Side-chain replacements in a minibinder against a glutathione S-transferase-like protein

The site on this glutathione S-transferase-like protein from Sphingomonadaceae posed a problem of mixed chemistry. A binder had to cover a helix rich in small nonpolar side chains while accommodating the charged and aromatic groups of the neighbouring strands and loops.

Target sequence: MIEAFRPVLYLKSTCPHCLKLRIFLLEAGLLERFDQRIFTQGDDAEAAIRADLAAHFDKVTFPAVQYEPGRFMKDSDAIIAHYAAVAGVDVEGLPIFAAYAQGVLPKYMETRRELTALKQDA

Starting binder, a helical protein of 88 residues: NDSDIMNELLQRLGSRRYLRIMARIRRIYRRMYRRNGGDAVLDPAIRAEFRRRIREVFREFGFEPTDEMVEFVKRSVINAFFFFYQDN

Modelled complex:
Amino acid sequence: MIEAFRPVLYLKSTCPHCLKLRIFLLEAGLLERFDQRIFTQGDDAEAAIRADLAAHFDKVTFPAVQYEPGRFMKDSDAIIAHYAAVAGVDVEGLPIFAAYAQGVLPKYMETRRELTALKQDA
Amino acid sequence: NDSDIMNELLQRLGSRRYLRIMARIRRIYRRMYRRNGGDAVLDPAIRAEFRRRIREVFREFGFEPTDEMVEFVKRSVINAFFFFYQDN
Repeated sequence: MIEAFRPVLYLKSTCPHCLKLRIFLLEAGLLERFDQRIFTQGDDAEAAIRADLAAHFDKVTFPAVQYEPGRFMKDSDAIIAHYAAVAGVDVEGLPIFAAYAQGVLPKYMETRRELTALKQDA
Repeated sequence: NDSDIMNELLQRLGSRRYLRIMARIRRIYRRMYRRNGGDAVLDPAIRAEFRRRIREVFREFGFEPTDEMVEFVKRSVINAFFFFYQDN
């Protein structure tokens, strides 16, 4: 009998890719299975969270997950694909996730790119 | 490392093919567990058979997996089976 391990999510509160992962896990019914370590830039939790991830990655980015004892994964699309694969989630059957990941997020990123381009030209 | 393995699988197969491969592998393990009980976790011969079945599935989709990919997939399927089996 294998003892259950609760995976740990490492999240930045304002990160749109962290929100993408959280929406996927929530709509798939998996989010309650995770412990969550969440920080807002500059709060008391930030340094400890970054230090934990720096032991396992050369570059710390969010989201990340400790998905098994001593094993870590980052990049929101990789994490989503991993859990979709092992839990058998029909990702195309998740309309709220699709609205965010395929609608709101790409539009937000497009707007940010346009704003950045305008500031560089100015 | 494990992010690199996952990213390579997604890059070379795409998410749809990867999910189809994984669905078949999950079904294989479920059947092996039904047949063998806890020996599907503990018995080296049954674990070796599962590794062989994993390679067969990837090859049916035209992909030759590395040993590291096979171990990653084997471990991931087994651990997730008990993660979902033991709890709602």

All structures and outcomes here were computed rather than measured. Each candidate was built from, and compared with, the best design up to that point, called the parent sequence. Every replacement was made in the binder.

Candidate 1. Arg16→His + Phe84→Tyr on the binder: predicted binding fell relative to the parent sequence. In helix 2, His16 lost the salt bridge that arginine had made with target Glu92, as might be expected of a shorter, mostly neutral side chain. In helix 5, Tyr84 stayed against target Leu30 and Ala87 and reached Arg33, but brought a hydroxyl to a largely nonpolar patch. Either change could have been costly, and neither was kept.

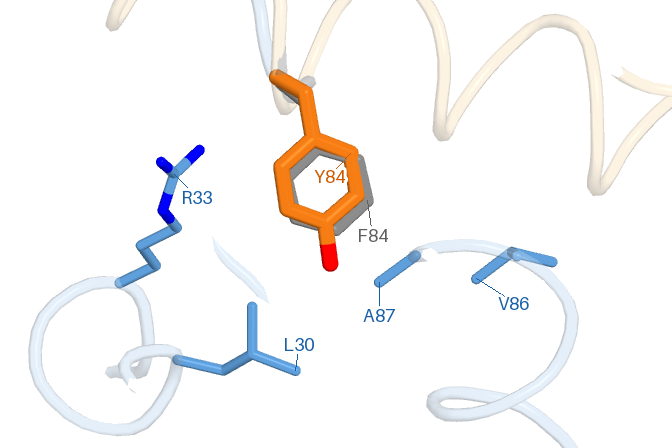
Phe84→Tyr beside target Leu30, Arg33, Val86 and Ala87, with the old side chain gray, the new one orange and target residues blue. In every panel, a dashed line is a polar contact in that particular model; a bond that most other predictions lack is treated as absent in the text.

Candidate 2. In the computational screen, Met22→Val + Leu42→Lys was predicted to strengthen binding. Met22 in helix 2 had rested on target Ala85, whereas valine covered Val86 too, suggesting that a compact, branched group suited this surface. Lys42 in helix 3 only grazed target Met1. Binder Arg26 moved its hydrogen bond from the backbone of target Ala85 to that of Val86, and binder Asp87 gained a salt bridge with target Arg33. Both replacements were carried forward.

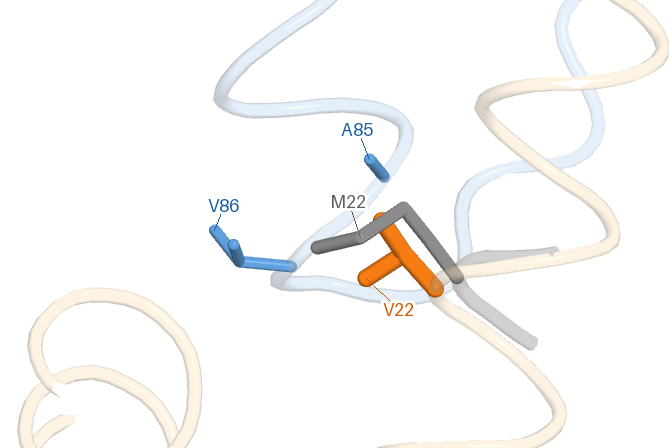
Met22→Val beside target Ala85 and Val86.

Candidate 3. The modelled grip of the Ile5→Thr + Leu19→Ala + Val41→Ala + Phe82→Leu variant was about as tight as before. Shortening Leu19 in helix 2 gave up most of its contact with target Ala84 and Ala85, while Leu82 gained contact with target Ile2, perhaps in compensation. Ala41 only brushed Ile2, and Thr5 stayed off the interface. The parent sequence was retained.

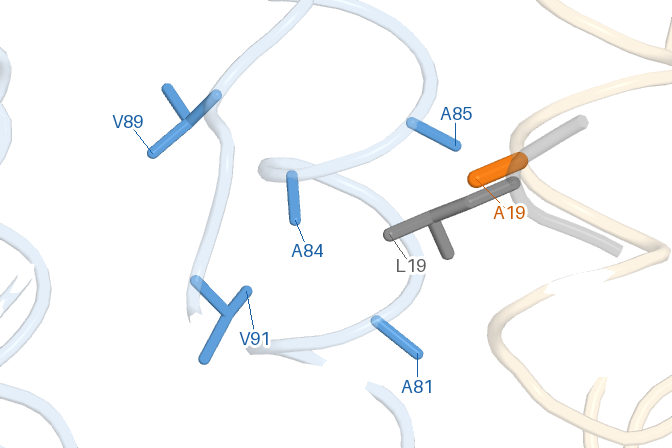
Leu19→Ala near target Ala81, Ala84, Ala85 and Val89.

Candidate 4. Asp4→Pro + Val41→Ala + Asp87→Gly rendered the binder stickier toward the target in the prediction. None of the new residues made a lasting contact, and Gly87 gave up the salt bridge with target Arg33. However, binder Asn1 settled against target Phe57, and binder Asp2 formed a hydrogen bond with target Phe72, backbone to backbone. Proline near the start of helix 1 may have helped organize this end of the chain, though it was not tested alone. All three were kept.

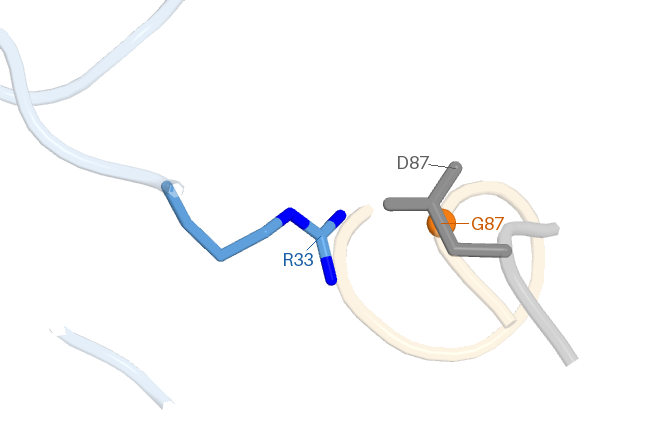
Asp87→Gly beside target Arg33.

Candidate 5. With Asn1→Phe + Phe83→Met + Phe84→Ala, predicted binding dropped far below that of the parent sequence. Ala84 no longer reached target Leu30 and Ala87, whereas Met83 preserved the contacts with target Pro7 and Arg33 and added Phe34. Phe1 exchanged contact with target Phe57 for a backbone hydrogen bond to His56. Losing the large nonpolar ring at position 84 seemed the likeliest cause, and the candidate was discarded.

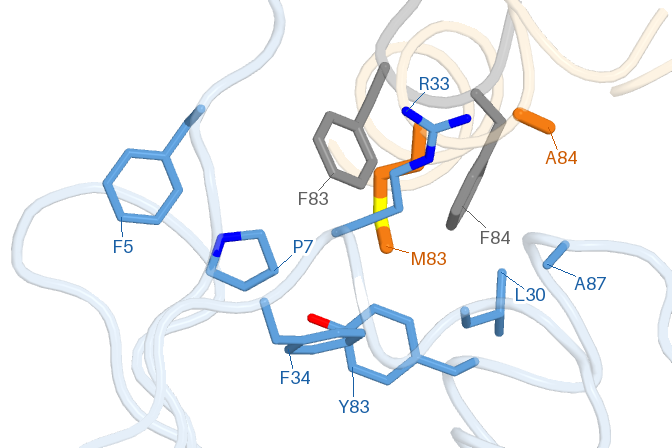
Phe83→Met + Phe84→Ala among target Pro7, Leu30, Arg33, Phe34 and Ala87.

Candidate 6. Ser3→Gln + Gly38→Asp was predicted to weaken binding. Gln3 in helix 1 kept serine's hydrogen bond to the backbone of target Lys74 and also leaned on that residue, while Asp38 in helix 3 skimmed target Met1. These local contacts did not explain the decline, although binder Arg75 lost a hydrogen bond to target Tyr67. The pair was set aside.

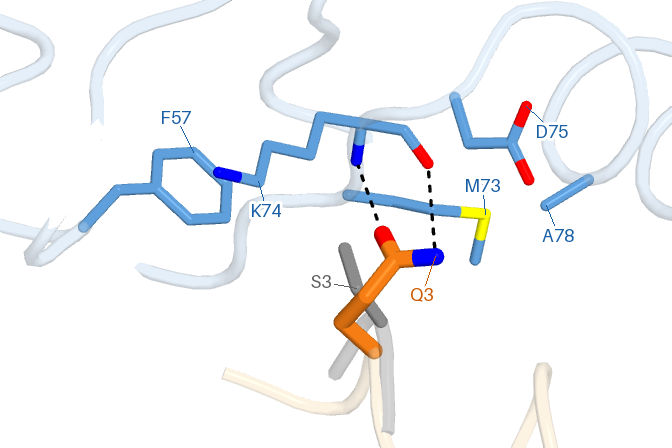
Ser3→Gln near target Phe57, Met73, Lys74 and Asp75.

Candidate 7. The computed grip of the Met6→Leu + Gln11→Arg + Gly38→Asp + Phe83→Ile variant was tighter than before. Leu6 in helix 1 held on to target Met73, Ala78 and His82 but released Ala81, and Arg11 found no partner. Ile83 lost a backbone hydrogen bond to target Arg33, yet stayed against Pro7 and Arg33 and added Ala4. Binder Asp38 and Lys42 now both met target Ile2, and binder Tyr18 and Phe72 engaged target His82. Better coverage of the target's N-terminus may have contributed, and all four replacements entered the parent sequence.

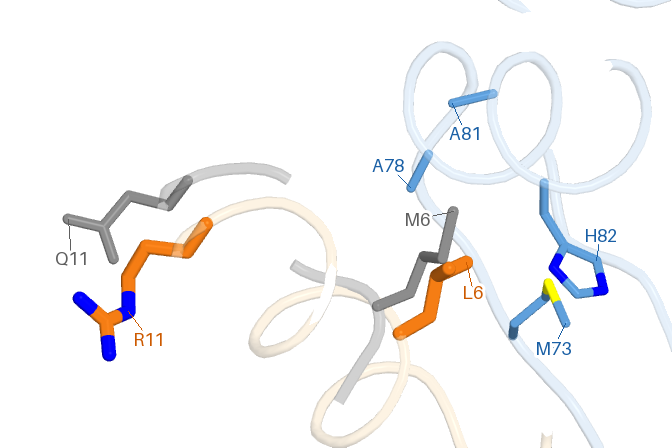
Met6→Leu + Gln11→Arg with target Met73, Ala78, Ala81 and His82.

Candidate 8. Asn1→Met + Ser3→Ala + Tyr18→Trp + Phe84→Ile left the binder far less sticky in the model. Phe84 had spanned target Leu30, Arg33, Phe34, Tyr83 and Ala87, but isoleucine reached only Ala87, again suggesting a need for the ring's reach. Ala3 and Trp18 lacked the hydroxyls of their predecessors and lost hydrogen bonds to target Lys74 and His82, respectively. Met1 made only glancing contacts. The losses could not be separated, and nothing was kept.

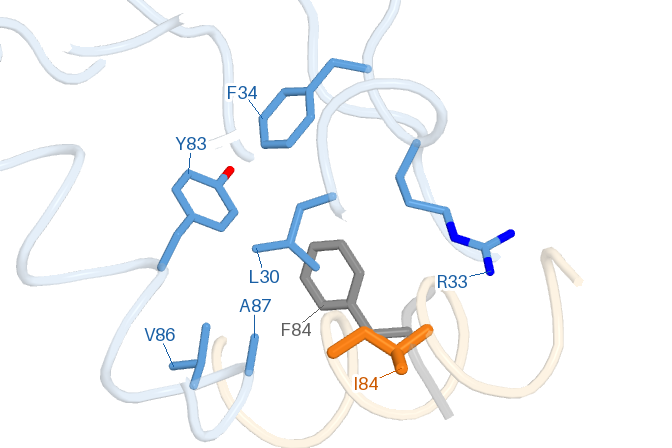
Phe84→Ile among target Leu30, Arg33, Phe34, Tyr83 and Ala87.

Candidate 9. Arg26→Val + Phe82→Leu on the binder: predicted binding stayed roughly level with the parent sequence. The short Val26 in helix 2 retained little of arginine's contact with target Val86. Leu82 kept target Ile2 and added Ala4, while binder Tyr85 gained contacts along target Val86 to Gly88. Gains and losses may have cancelled, and the parent sequence stood.

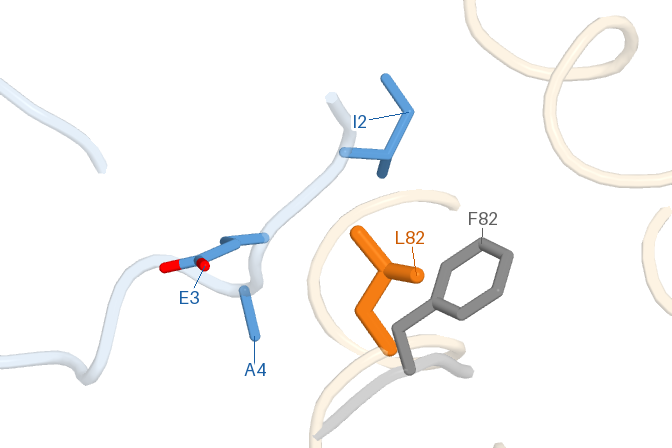
Phe82→Leu beside target Ile2, Glu3 and Ala4.

Candidate 10. In the screen, Leu19→Ala + Ile28→Val was predicted to strengthen binding. Leu19 had by now only grazed target Ala85 and Val89, whereas alanine sat against Ala85. Val28, also in helix 2, remained outside the interface. Binder Arg16 regained its salt bridge with target Glu92, and binder Tyr18 pressed against target His82. Smaller side chains may have let this helix seat better, although Leu19→Ala had brought no net gain in the different setting of candidate 3. Both were adopted.

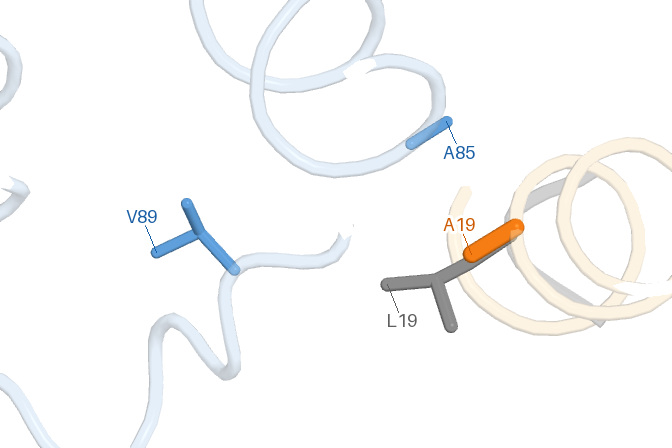
Leu19→Ala beside target Ala85 and Val89.

Candidate 11. The predicted grip of the Ser3→Glu + Leu6→Ala + Tyr85→Asp variant was neither clearly tighter nor looser. Glu3 and Asp85 lost hydrogen bonds to the backbones of target Lys74 and Ala87, respectively, and position 6 shifted from target Ala78 and His82 to Tyr67 and Met73. Helix 1 appeared to compensate, since binder Pro4 met target Phe57 and binder Asn7 took over the bond to Lys74. The parent sequence was unchanged.

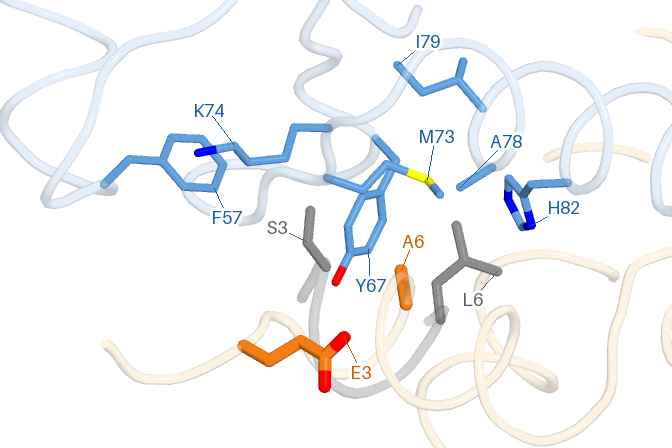
Leu6→Ala + Ser3→Glu near target Tyr67, Met73, Lys74, Ala78 and His82.

Candidate 12. Asn7→Arg + Lys42→Leu + Asn88→Gln rendered the binder far less sticky by prediction. In the parent sequence, Asn7 had lightly touched target Ala78, Lys42 had rested on target Ile2, and the terminal Asn88 had hydrogen-bonded to target Arg33. The variant could not be placed reliably on the target, so no new contacts were available to explain the result. It was dropped.

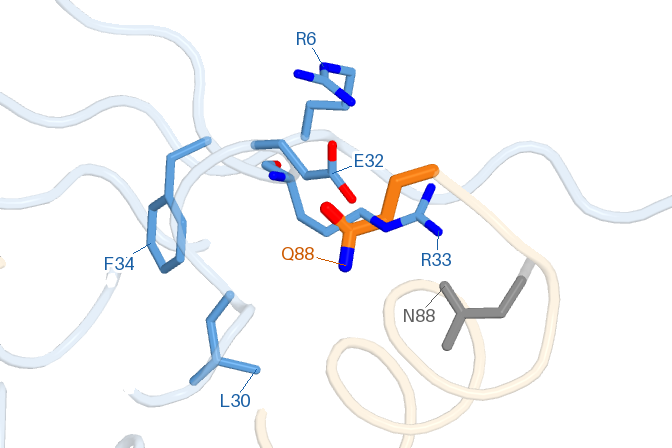
Asn88→Gln, overlaid on the parent's pose, near target Arg6, Glu32, Arg33 and Phe34.

Candidate 13. With Leu10→Val + Ala19→Val + Ala80→Asp, computed binding fell sharply against the parent sequence. Asp80 in helix 5 still faced target Val86, but placed a carboxylate where a methyl group had met a nonpolar surface, probably at a high cost in lost hydration. Val10 kept target Ala78 and lost Ala81. The bulkier Val19 added target Ala81 to Ala85 and may have displaced helix 2, since binder Arg16 lost its salt bridge. None was retained.

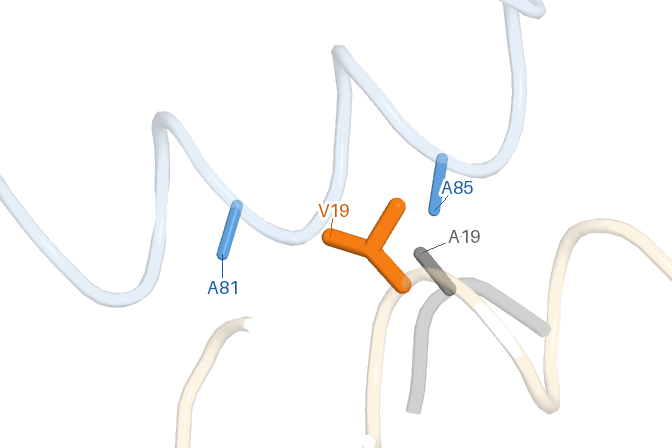
Ala19→Val beside target Ala81 and Ala85.

Candidate 14. Leu6→Val + Ala19→Tyr was predicted to leave binding essentially unchanged. Tyr19 extended beyond target Ala85 to Ala84, Gly88 and Val89, so a large residue could fit at this position. Val6 kept target His82 and traded Ala78 for Met73, while binder Asn1 and Asp2 let go of target Phe57 and Tyr67. These losses may have offset the added surface, and the parent sequence stayed.

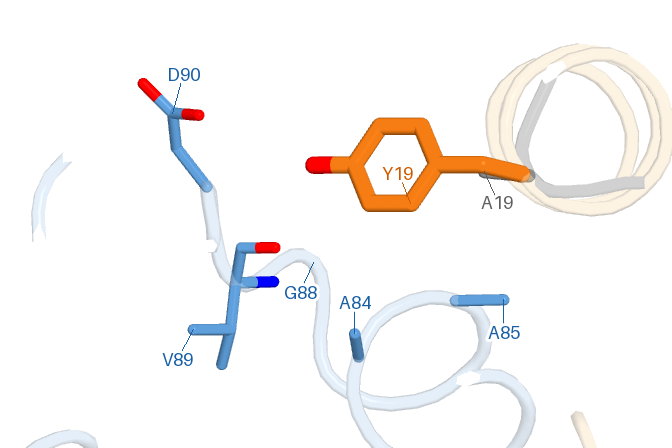
Ala19→Tyr near target Ala84, Ala85, Gly88 and Val89.

Candidate 15. The modelled grip of the Leu10→Ile + Ser76→Phe variant was much looser than before. Ser76 in helix 5 had hydrogen-bonded to target His82. Phenylalanine lost that bond while touching target Tyr67, Met73, His82, Tyr83 and Val86. Despite these contacts, the ring may have acted as a wedge, because binder Ala19 and Phe72 came away from target Ala85 and Met73. Ile10 also lost target Ala78 and scarcely reached Ala81. Both replacements were rejected.

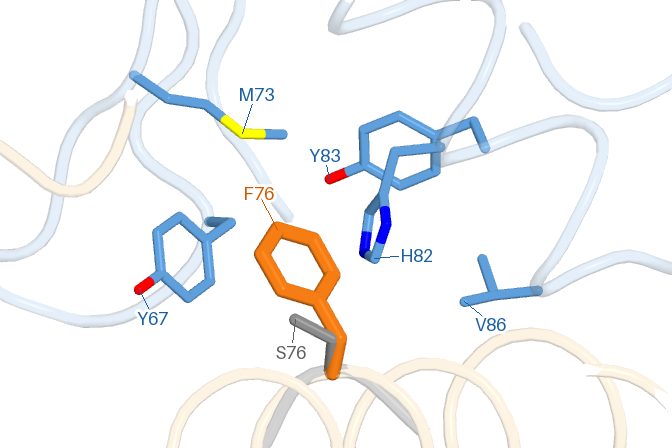
Ser76→Phe among target Tyr67, Met73, His82, Tyr83 and Val86.

Candidate 16. Ala41→Gly + Phe72→Lys + Arg75→Gln made the binder much less sticky in the calculation. Binder Phe72 in helix 5 had covered target Tyr67, Met73 and His82, whereas lysine kept only Tyr67 and probably suited this partly aromatic patch poorly. Gln75 removed a positive charge from beside target Arg71 but also lost the hydrogen bond to Tyr67. Gly41 lacked the methyl group that had met target Ile2. The set was not carried forward.

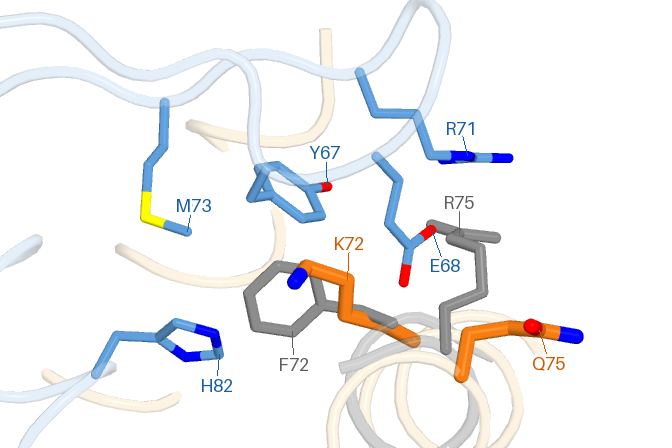
Phe72→Lys + Arg75→Gln near target Tyr67, Glu68, Arg71, Met73 and His82.

Candidate 17. Asp2→Pro + Ile83→Phe on the binder: predicted binding went down relative to the parent sequence. Asp2 had made a salt bridge with target Arg71 and hydrogen bonds to target Tyr67 and Phe72. Proline, with neither a carboxylate nor a backbone NH, made none of these. Phe83 kept all of isoleucine's partners and restored a backbone hydrogen bond to target Arg33, so position 2 was the more plausible source of the loss. Neither was kept.

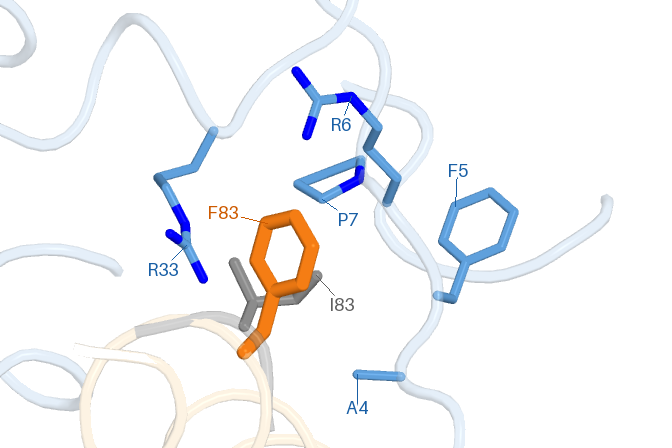
Ile83→Phe beside target Ala4, Phe5, Arg6, Pro7 and Arg33.

Candidate 18. Lys42→Ile + Asn88→Gln was predicted to leave binding about the same. Ile42 retained only slight contact with target Ile2, and Gln88 lost the hydrogen bond to target Arg33. Both contacts therefore seemed dispensable, which cast suspicion on Asn7→Arg in candidate 12 without proving it responsible. The parent sequence was retained.

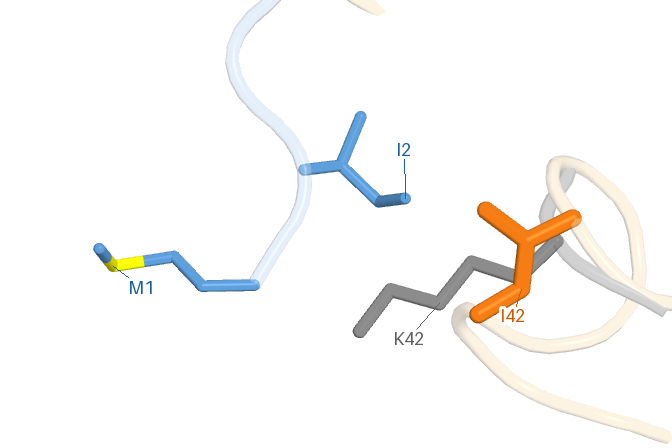
Lys42→Ile beside target Met1 and Ile2.

The best design was candidate 10, which combined the replacements from candidates 2, 4, 7 and 10. It was predicted to bind far better than the starting binder, and its interface was modelled with confidence.

Final sequence: NDSPILNELLRRLGSRRYARIVARIRRVYRRMYRRNGDDAAKDPAIRAEFRRRIREVFREFGFEPTDEMVEFVKRSVINAFFIFYQGN

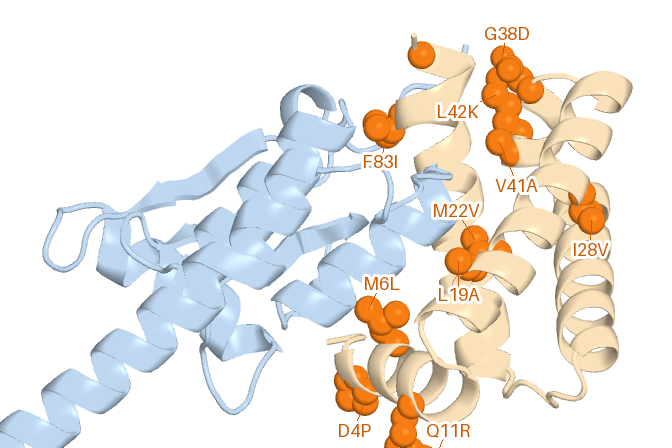
The final complex, with the target pale blue, the binder pale orange and side chains that differ from the start as orange spheres.

Against this target, the predictions favored a binder anchored through helix 5, with Phe84 on the patch around target Leu30 and Ala87, Phe72 over target Tyr67, Met73 and His82, and a nonpolar residue at position 83 beside target Pro7. Between these anchors they favored small residues, with Ser76 bonding to target His82 and Ala80 against target Val86. Binder Leu10, Tyr18 and Val22 covered the alanine-rich target helix. At the edges, the favored polar pairs were binder Asp2 with target Arg71, binder Arg75 with target Tyr67, and binder Arg16 with target Glu92.

Binder positions 6, 19 and 82 tolerated more than one size of side chain. The predictions disfavored candidates that replaced Phe84, put bulk at position 76, introduced charge at 72 or 80, placed a β-branched residue at 10, or put proline at 2. Because every candidate combined replacements, these preferences remained inferences about the individual positions.